The target is an acyl carrier protein from Micromonospora wenchangensis.

Target sequence: MRDDDGHLGGHHGARAPSRAADRRGRPMTPAEIAALMREVTEVDEIGVDDDFFHAGGKSWDALSLLVILAERSDVKLSLLDVFHTRTPSRLADLIAHRSVTER

Starting nanobody, numbered sequentially along the chain: QVQLVESGGGSVQAGGSLRLSCAASGVTLASLQVGWFRQAPGKQREFVAAIPRTPSSTYYADSVKGRFTITRDNAKNTMYLQMDSLKPEDTAVYYCNAKNPRRSPDRPDYWGQGTQVTVSS

Co-folded model of the target and the binder:
């Protein structure tokens, strides 16, 4: 367990140890959130640091994103959270913070 | 053949109320994310209210919170928008929408034809 990820550094920095959220609400990666953003929009080019709305996402796409995220975790999110974070990376950080402090 | 049919639009004085309905056929609204959007002349279509597939939460635009209430009657396969305390700025064509939260080529968004709401001062 310790040698796999999280605390020893080095190899862990290449990518997250898990590419999918587990059933206990483990935070999603920025890459996974970017993929969901591409799924709920017609925009193929949304990277982890791209602004969802500048890239072409609409308010109703943000709502679809919220529904999917709510089904995958116990973390409560709002449209305001998407409007404030705007990018997959910052939204992933918010979800991770709430998973630790609110669950 | 999927159809969404809005009704209940019309003209009302400011402070009045209207109830919009969206009856669906060819699709089951309980299995979709459903909502209302509106478009005023010369403006982009904007989000008004939505119910996700599992109606544990409702979502509202800030401009309508406390005045509008979205509901769904799964037995009638119909969605409603109760609009109270109407203002002239609520004047728009209102559209109902149903979509799968995950977009796919086989599951497009479904839209009604729209119903006009006019609020006069």
């Amino acid at each position: 367990m310790r040698d796999d990820d999280g605390h020893l550094g080095g190899h862990h920095g290449a990518r997250a140890p898990s590419r999918a959220a587990d059933r206990r609400g483990r935070p999603m990666t920025p890459a996974e959130i970017a993929a969901l953003m591409r799924e709920v929009t017609e925009v193929d080019e949304i990277g982890v640091d791209d602004d969802f709305f500048h890239a072409g996402g609409k308010s109703w796409d943000a709502l679809s994103l919220l529904v999917i995220l709510a089904e995958r975790s116990d973390v409560k999110l709002s449209l305001l959270d998407v409007f404030h974070t705007r990018t997959p990376s910052r939204l992933a950080d918010l979800i991770a913070h709430r998973s630790v402090t609110e669950r | 053949q999927v159809q969404l049919v809005e009704s209940g639009g019309g003209s009302v004085q400011a402070g009045g109320s209207l109830r919009l309905s969206c009856a669906a056929s060819g699709v089951t609204l309980a299995s979709l994310q459903v909502g209302w959007f509106r478009q005023a002349p010369g403006k982009q279509r904007e989000f008004v209210a939505a119910i996700p597939r599992t109606p544990s939460s409702t979502y509202y635009a800030d401009s309508v919170k406390g005045r509008f209430t979205i509901t769904r009657d799964n037995a009638k396969n119909t969605m409603y928008l109760q609009m109270d305390s109407l203002k002239p700025e609520d004047t728009a064509v209102y559209y109902c929408n149903a979509k799968n939260p995950r977009r796919s080529p086989d599951r497009p968004d479904y839209w009604g034809q729209g119903t006009q709401v006019t609020v006069s001062s």

All structures and binding effects described here are predicted by computation, not measured in a laboratory.

## Variant 1: position 101

Changing the binder's proline 101 to isoleucine, in CDR3, leaves computed binding about the same. The edit replaces a rigid ring with a branched hydrophobic side chain and allows the backbone more freedom. Neither version can be placed reliably on the target, so there are no contacts to compare. The starting design remains the running best.

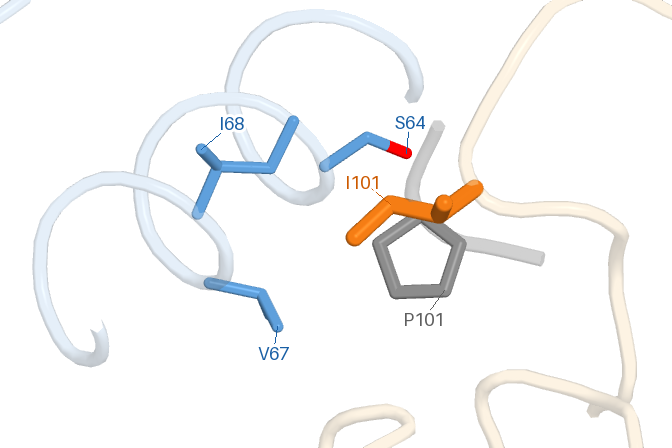
Proline 101 to isoleucine, with the target's Ser64, Val67 and Ile68; in the close-ups, the old side chain is gray, the new one orange and the target's residues blue. Dashes in these pictures mark polar contacts in a single prediction; a bond that most other predictions lack is treated as absent in the text.

## Variant 2: position 53

With arginine 53 changed to lysine in CDR2, the binder scores level with the running best. This conservative edit keeps a long, flexible, positively charged side chain. The binding mode is as uncertain as before, and the edit is set aside.

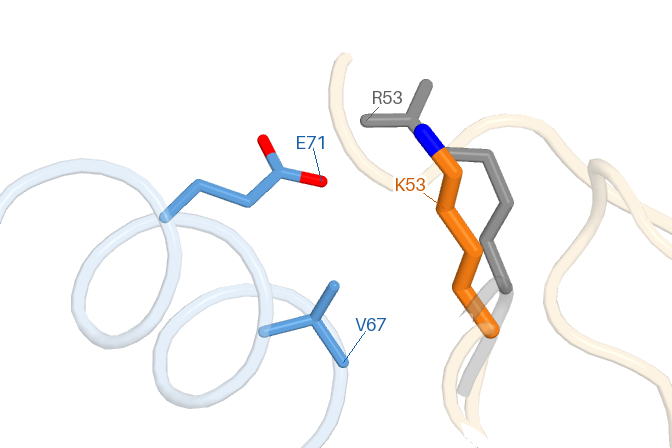
Arginine 53 to lysine, shown with the target's Val67 and Glu71.

## Variant 3: positions 101 and 103

Two CDR3 edits, proline 101 to valine and arginine 103 to glutamate, together make a poorer predicted binder. The first loosens the backbone and the second reverses a charge. Without a dependable model of either complex, the decline cannot be traced to a contact or assigned to one edit. Both are dropped.

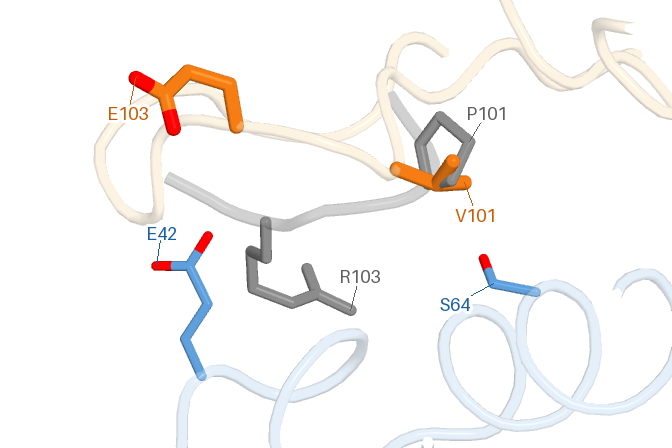
Arginine 103 to glutamate and proline 101 to valine, with the target's Glu42 and Ser64 and the old binder laid onto the new pose.

## Variant 4: position 53

Arginine 53 to isoleucine makes no real difference to computed binding. The position is now uncharged and hydrophobic, yet the nanobody still finds no well-defined place on the target. The starting design stays as the running best.

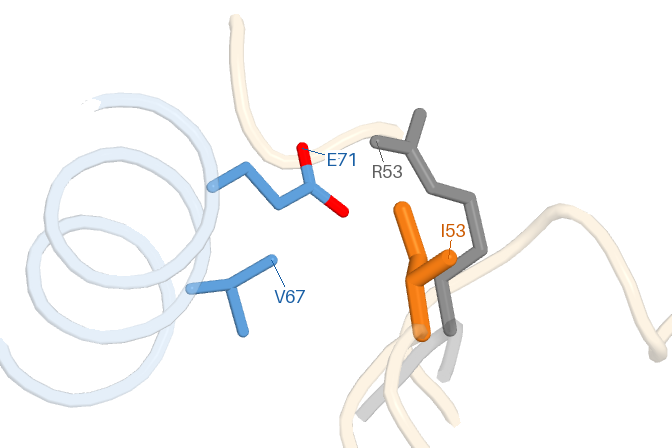
Arginine 53 to isoleucine, with the target's Val67 and Glu71 and the old binder laid onto the new pose.

## Variant 5: positions 59 and 102

The pairing of tyrosine 59 to asparagine in CDR2 with arginine 102 to isoleucine in CDR3 is disfavored by the calculation. The binder gives up an aromatic ring and a positive charge at once. Either loss could matter, but the placement is too uncertain to offer an explanation, and neither edit is kept.

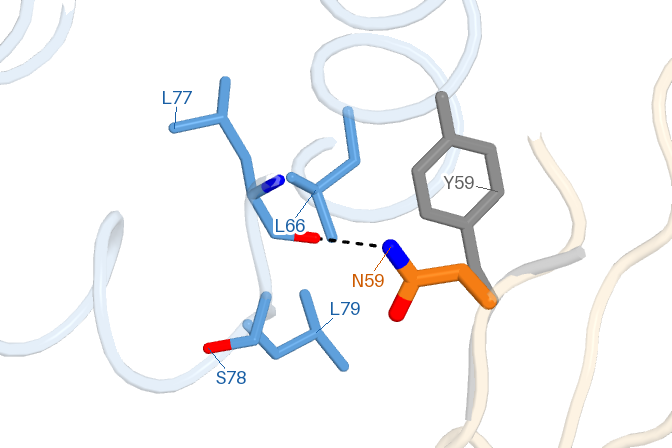
Tyrosine 59 to asparagine, with the target's Leu66, Leu77, Ser78 and Leu79 and the old binder laid onto the new pose.

## Variant 6: position 53

Arginine 53 to proline sends computed binding up. For the first time the complex has a credible arrangement, in which the binder's Pro53 rests against Val67 on a target helix.

A small nonpolar ring suits a valine neighbor. Hydrophobicity alone is unlikely to be the reason, however, since isoleucine here made no difference. Proline also restricts the backbone, and it may hold CDR2 in a shape that fits the helix. This variant becomes the running best.

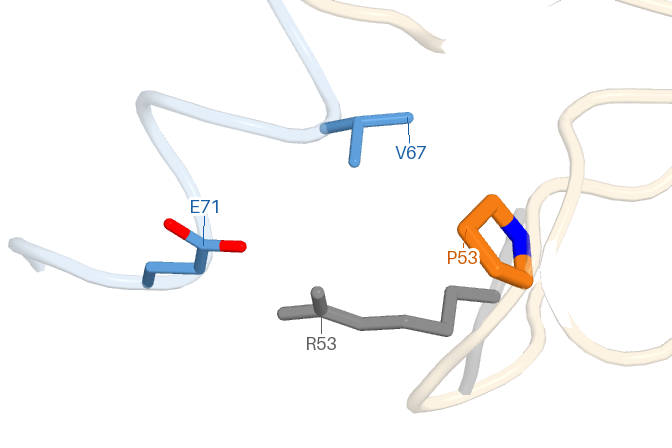
Arginine 53 to proline, shown with the target's Val67 and Glu71.

## Variant 7: position 105

After proline 105 to glycine in CDR3, the binder is about as likely to bind, by the model. Pro105 has no consistent partner on the target, and Gly105 only grazes the target's Glu42. The nanobody shifts, and its Gln33, Phe47 and Ala50 lose contact with the target's Trp60.

Going from the most constrained residue to the most flexible thus rearranges the interface without a net predicted gain. The running best keeps Pro105.

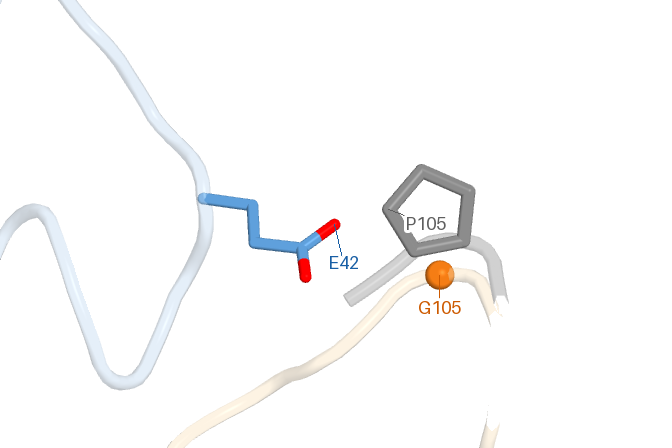
Proline 105 to glycine, shown with the target's Glu42.

## Variant 8: position 59

Tyrosine 59 to tryptophan scores on a par with the running best. The binder's Tyr59 lies against the target's Leu63, and the larger tryptophan extends across Leu66 and Val67 as well. However, the binder moves, and its Gln33 and Ala50 come away from the target's Trp60.

A plausible reading is that the added hydrophobic contact is offset by what is lost elsewhere, which is why a larger side chain must be judged across the whole interface. Tyr59 stays.

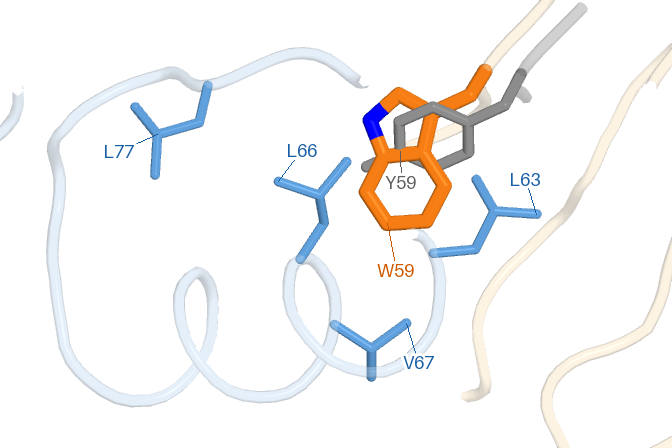
Tyrosine 59 to tryptophan, shown with the target's Leu63, Leu66, Val67 and Leu77.

## Variant 9: positions 99 and 104

When lysine 99 goes to phenylalanine and serine 104 to histidine, both in CDR3, computed binding falls sharply. In the running best, Lys99 lies along the target's Trp60 and hydrogen-bonds to its Ser64, while Ser104 just brushes the target's Glu42. The variant has no reliable binding mode.

Phenylalanine cannot supply lysine's hydrogen bond, which makes position 99 the likelier cause, although this pair of edits cannot rule out the bulkier histidine. Both are discarded.

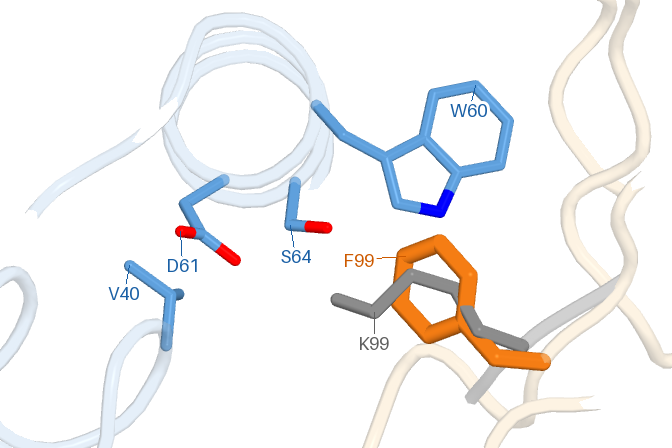
Lysine 99 to phenylalanine, with the target's Val40, Trp60, Asp61 and Ser64 and the variant laid onto the earlier design's pose.

## Variant 10: position 104

Serine 104 to glycine is neither favored nor disfavored by the calculation. The faint contact with the target's Glu42 disappears and the binder settles a little differently. The serine side chain seems to contribute little, though tolerance of glycine does not show that a larger residue would fit. The running best is unchanged.

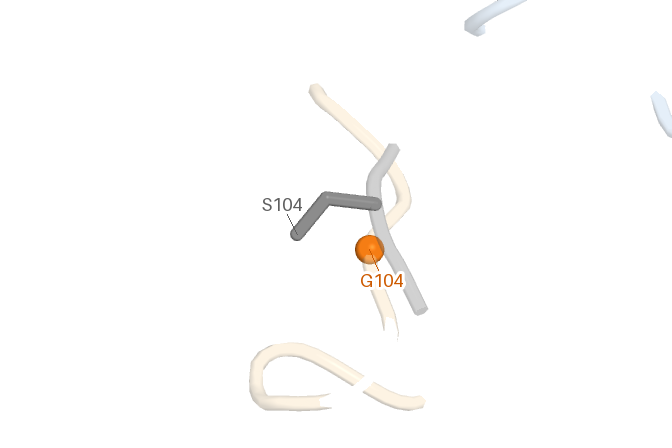
Serine 104 to glycine, with the old binder laid onto the new pose and no target residue close enough to be drawn.

## Variant 11: position 99

Lysine 99 to glutamate gives a far poorer predicted binder. The lysine's contacts with the target's Trp60 and Ser64 give way to a complex that cannot be modelled with any certainty.

This time the edit stands alone, so position 99 is responsible. The target's Asp61 is nearby and would probably repel a glutamate. A need for a positive, hydrogen-bond-donating side chain would also fit the result with phenylalanine. Lys99 is retained.

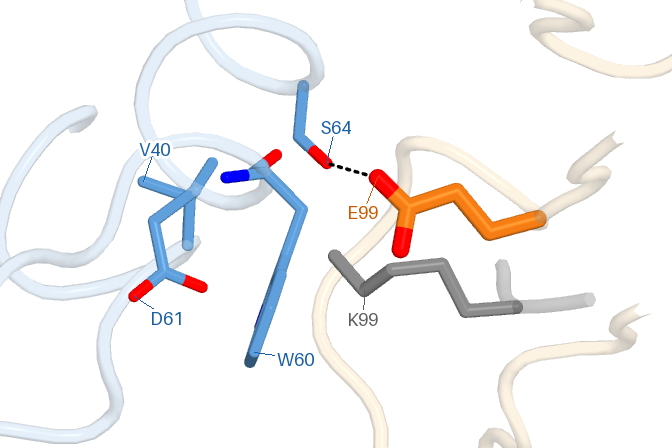
Lysine 99 to glutamate, shown with the target's Val40, Trp60, Asp61 and Ser64.

## Variant 12: position 101

Proline 101 to isoleucine, now made with Pro53 in place, scores above the running best. Pro101 touches the target's Ser64 and Val67, and isoleucine keeps both while reaching Ile68. The binder shifts, and the backbone of its Arg103 forms a hydrogen bond with the backbone of the target's Glu39. Meanwhile the binder's Gln33 and Ala50 leave the target's Trp60, and its Tyr59 leaves Leu63.

The longer hydrophobic reach and the new backbone bond apparently outweigh those losses. The same edit was neutral in the starting design, which suggests that it pays off only once the binder has a settled position. Ile101 joins the running best.

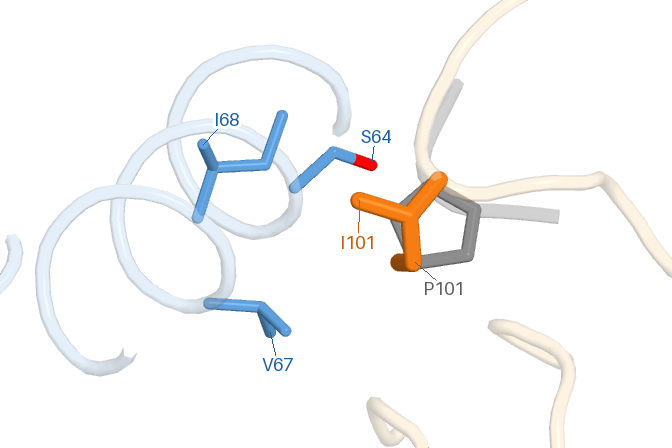
Proline 101 to isoleucine, shown with the target's Ser64, Val67 and Ile68.

## Variant 13: position 101

With isoleucine 101 changed to tyrosine, the design is much less likely to bind, by the model. Ile101 fits against the target's Ser64, Val67 and Ile68, whereas the tyrosine variant has no trustworthy placement. A long, rigid aromatic group is probably too large for a spot that accommodates proline or isoleucine. The running best keeps Ile101.

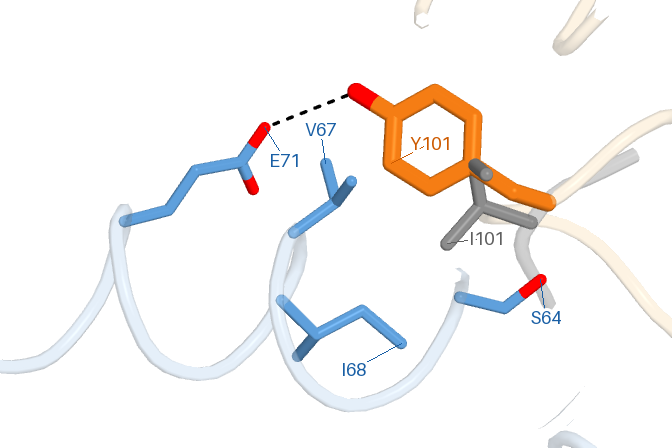
Isoleucine 101 to tyrosine, shown with the target's Ser64, Val67, Ile68 and Glu71.

## Variant 14: position 103

Computed binding goes down with arginine 103 to asparagine. The binder's Arg103 lies along the target's Val40, Thr41 and Glu42, hydrogen-bonds to the backbone of Val40 and Thr41, and forms salt bridges with Glu42 and Asp61. Asparagine retains only the bond to the Thr41 backbone and the backbone-to-backbone bond with Glu39.

A bond between backbones can survive a change of side chain, but the salt bridges need a charge. This acidic patch appears to prefer a long, positive residue, consistent with the decline in the earlier variant containing Glu103. Arg103 stays.

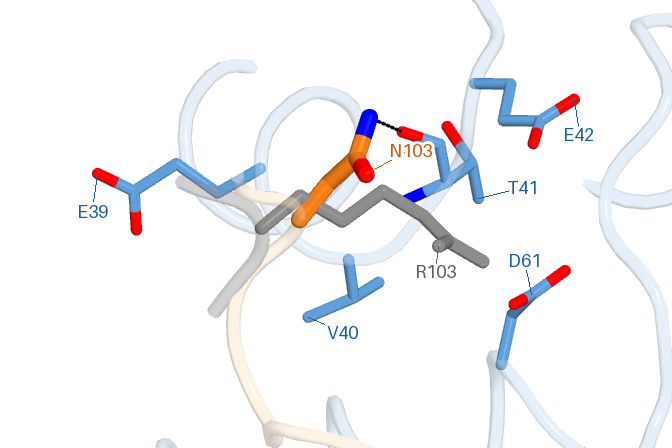
Arginine 103 to asparagine, shown with the target's Glu39, Val40, Thr41, Glu42 and Asp61.

## Variant 15: positions 50 and 101

Alanine 50 to leucine in CDR2, combined with isoleucine 101 to tyrosine, scores far below the running best. Beforehand, Ala50 sits at the edge of contact with the target's Leu63, and Ile101 covers the target's Ser64, Val67 and Ile68. Afterward, no arrangement is convincing.

Tyr101 alone already causes a large predicted loss, so this variant says little about leucine at position 50. Neither edit is carried forward.

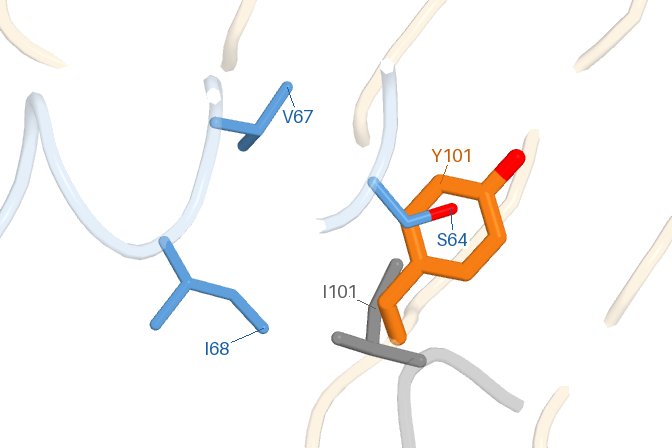
Isoleucine 101 to tyrosine, shown with the target's Ser64, Val67 and Ile68.

## Variant 16: position 52

Proline 52 to alanine, in CDR2, yields a better predicted binder. Pro52 contacts the target's Leu63 and Val67, and the smaller alanine keeps only Leu63, so the contacts do not explain the gain. One possibility is that removing the first of two consecutive prolines lets the loop sit more comfortably while Pro53 still shapes it. The running best now includes Ala52.

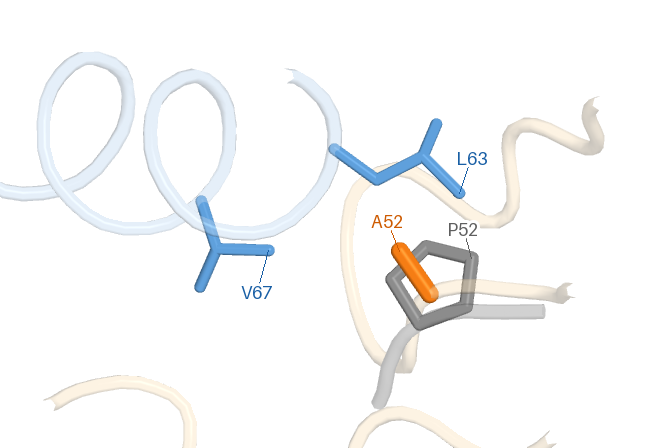
Proline 52 to alanine, shown with the target's Leu63 and Val67.

## Variant 17: position 102

Arginine 102 to valine is strongly disfavored by the calculation. The binder's Arg102 forms a salt bridge with the target's Glu39 and lies against both that residue and Ile68. Valine still touches Glu39 but loses the salt bridge and the reach to Ile68.

The nanobody also repositions. Its Phe47 moves from the target's Trp60 to Leu63 and Leu79, and its Ala52 gains Val67, while its Pro53 and Tyr59 lose the target's Val67 and Ser59, respectively. Arginine probably anchors CDR3 through both charge and length, which would also fit the decline in the variant containing Ile102. Arg102 is kept.

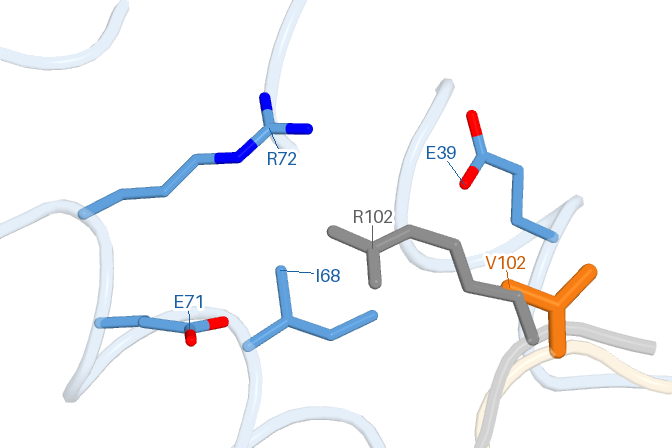
Arginine 102 to valine, shown with the target's Glu39, Ile68, Glu71 and Arg72.

## Variant 18: position 53

Proline 53 to alanine brings computed binding steeply down. The proline's contact with the target's Val67 is lost, and alanine finds no lasting partner. The binder's Lys99 picks up contact with the target's Trp60, but that does not compensate.

Arginine, lysine, isoleucine and alanine have now all fallen short of proline here. The likely reason is that only proline combines a compact nonpolar surface with a constrained backbone. Pro53 remains in the running best.

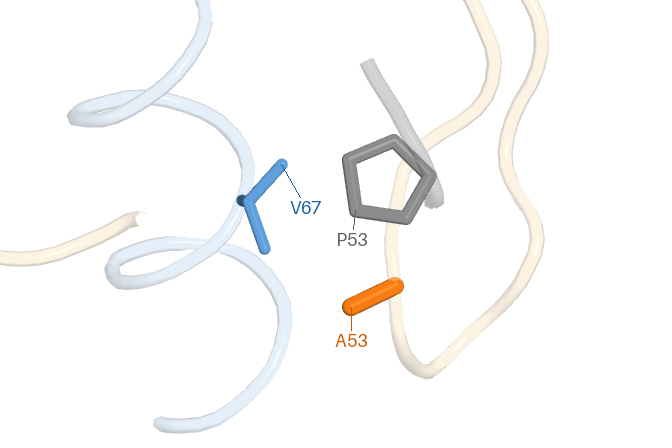
Proline 53 to alanine, shown with the target's Val67.

## Variant 19: positions 57 and 99

Together, serine 57 to tyrosine in CDR2 and lysine 99 to arginine in CDR3 are favored by the calculation. Ser57 only skims the target's Leu63, whereas Tyr57 lays its ring against Leu66 and Val67. At position 99, lysine's hydrogen bond to the target's Ser64 is exchanged for a salt bridge from arginine to Asp61. Nearby, the binder's Arg103 loses its hydrogen bond to the backbone of the target's Val40.

Both edits make chemical sense, since one covers hydrophobic surface and the other pairs opposite charges. Neither is tested alone, so the credit belongs to the pair, and both are carried forward.

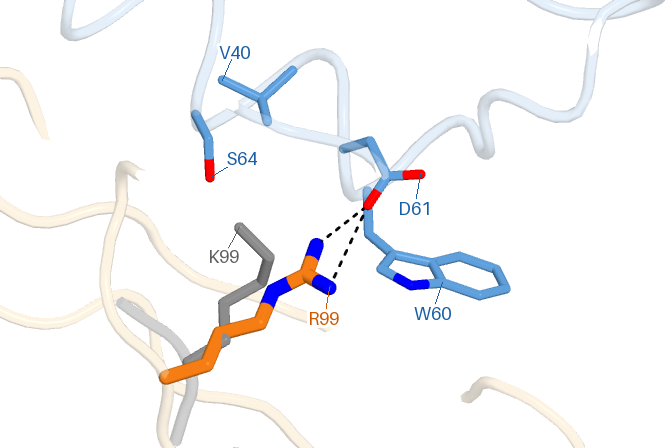
Lysine 99 to arginine, shown with the target's Val40, Trp60, Asp61 and Ser64.

## The resulting design

Variant 19 is the best design overall. It is a far better predicted binder than the starting nanobody, and its interface is modelled with confidence. It carries proline 52 to alanine, arginine 53 to proline, serine 57 to tyrosine, lysine 99 to arginine and proline 101 to isoleucine.

Final sequence: QVQLVESGGGSVQAGGSLRLSCAASGVTLASLQVGWFRQAPGKQREFVAAIAPTPSYTYYADSVKGRFTITRDNAKNTMYLQMDSLKPEDTAVYYCNARNIRRSPDRPDYWGQGTQVTVSS

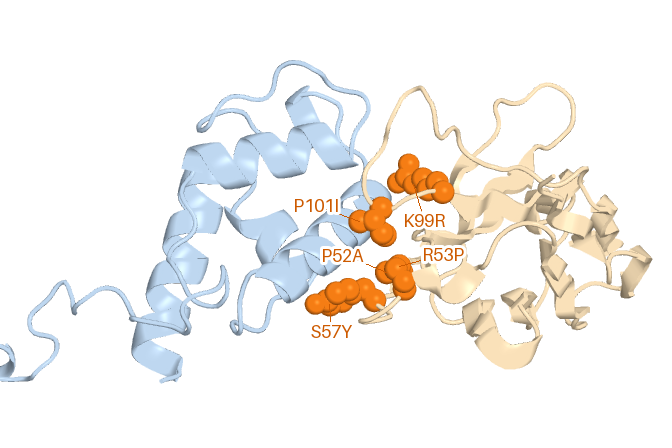
The whole final complex, with the target in pale blue, the binder in pale orange and the side chains that differ from the start as orange spheres.

## What this target wants from a binder

The predictions favor nonpolar cover for the target's hydrophobic helical surface. In CDR2, Pro53 meets the target's Val67, Pro55 meets Val67 and Ala70, and Tyr57 meets Leu66 and Val67. The binder's Tyr59 spans the target's Leu63, Leu79 and Phe83 and hydrogen-bonds to its Ser59. Proline is the preferred residue at position 53, with alanine preferred to proline at 52. In CDR3, a medium-sized aliphatic side chain suits position 101, against the target's Ser64 and Ile68.

The binder's framework residues Phe37 and Phe47 rest on the target's Trp60, while Gln33 in CDR1 touches the target's Leu63 and hydrogen-bonds to Ser64 and the Trp60 backbone. These binder positions are never edited, so their preferences remain untested.

For the target's acidic residues, the predictions favor long, positive side chains in CDR3. Arg99 pairs with the target's Asp61, Arg102 pairs with Glu39 and reaches Ile68, and Arg103 lies along Val40 and Glu42 with its backbone bonded to that of Glu39.

The calculations argue against a negative charge at binder position 99, short uncharged residues at 102 or 103, a bulky aromatic at 101 and the loss of Pro53. Tryptophan at 59 and glycine at 104 or 105 shift the binder without any predicted benefit.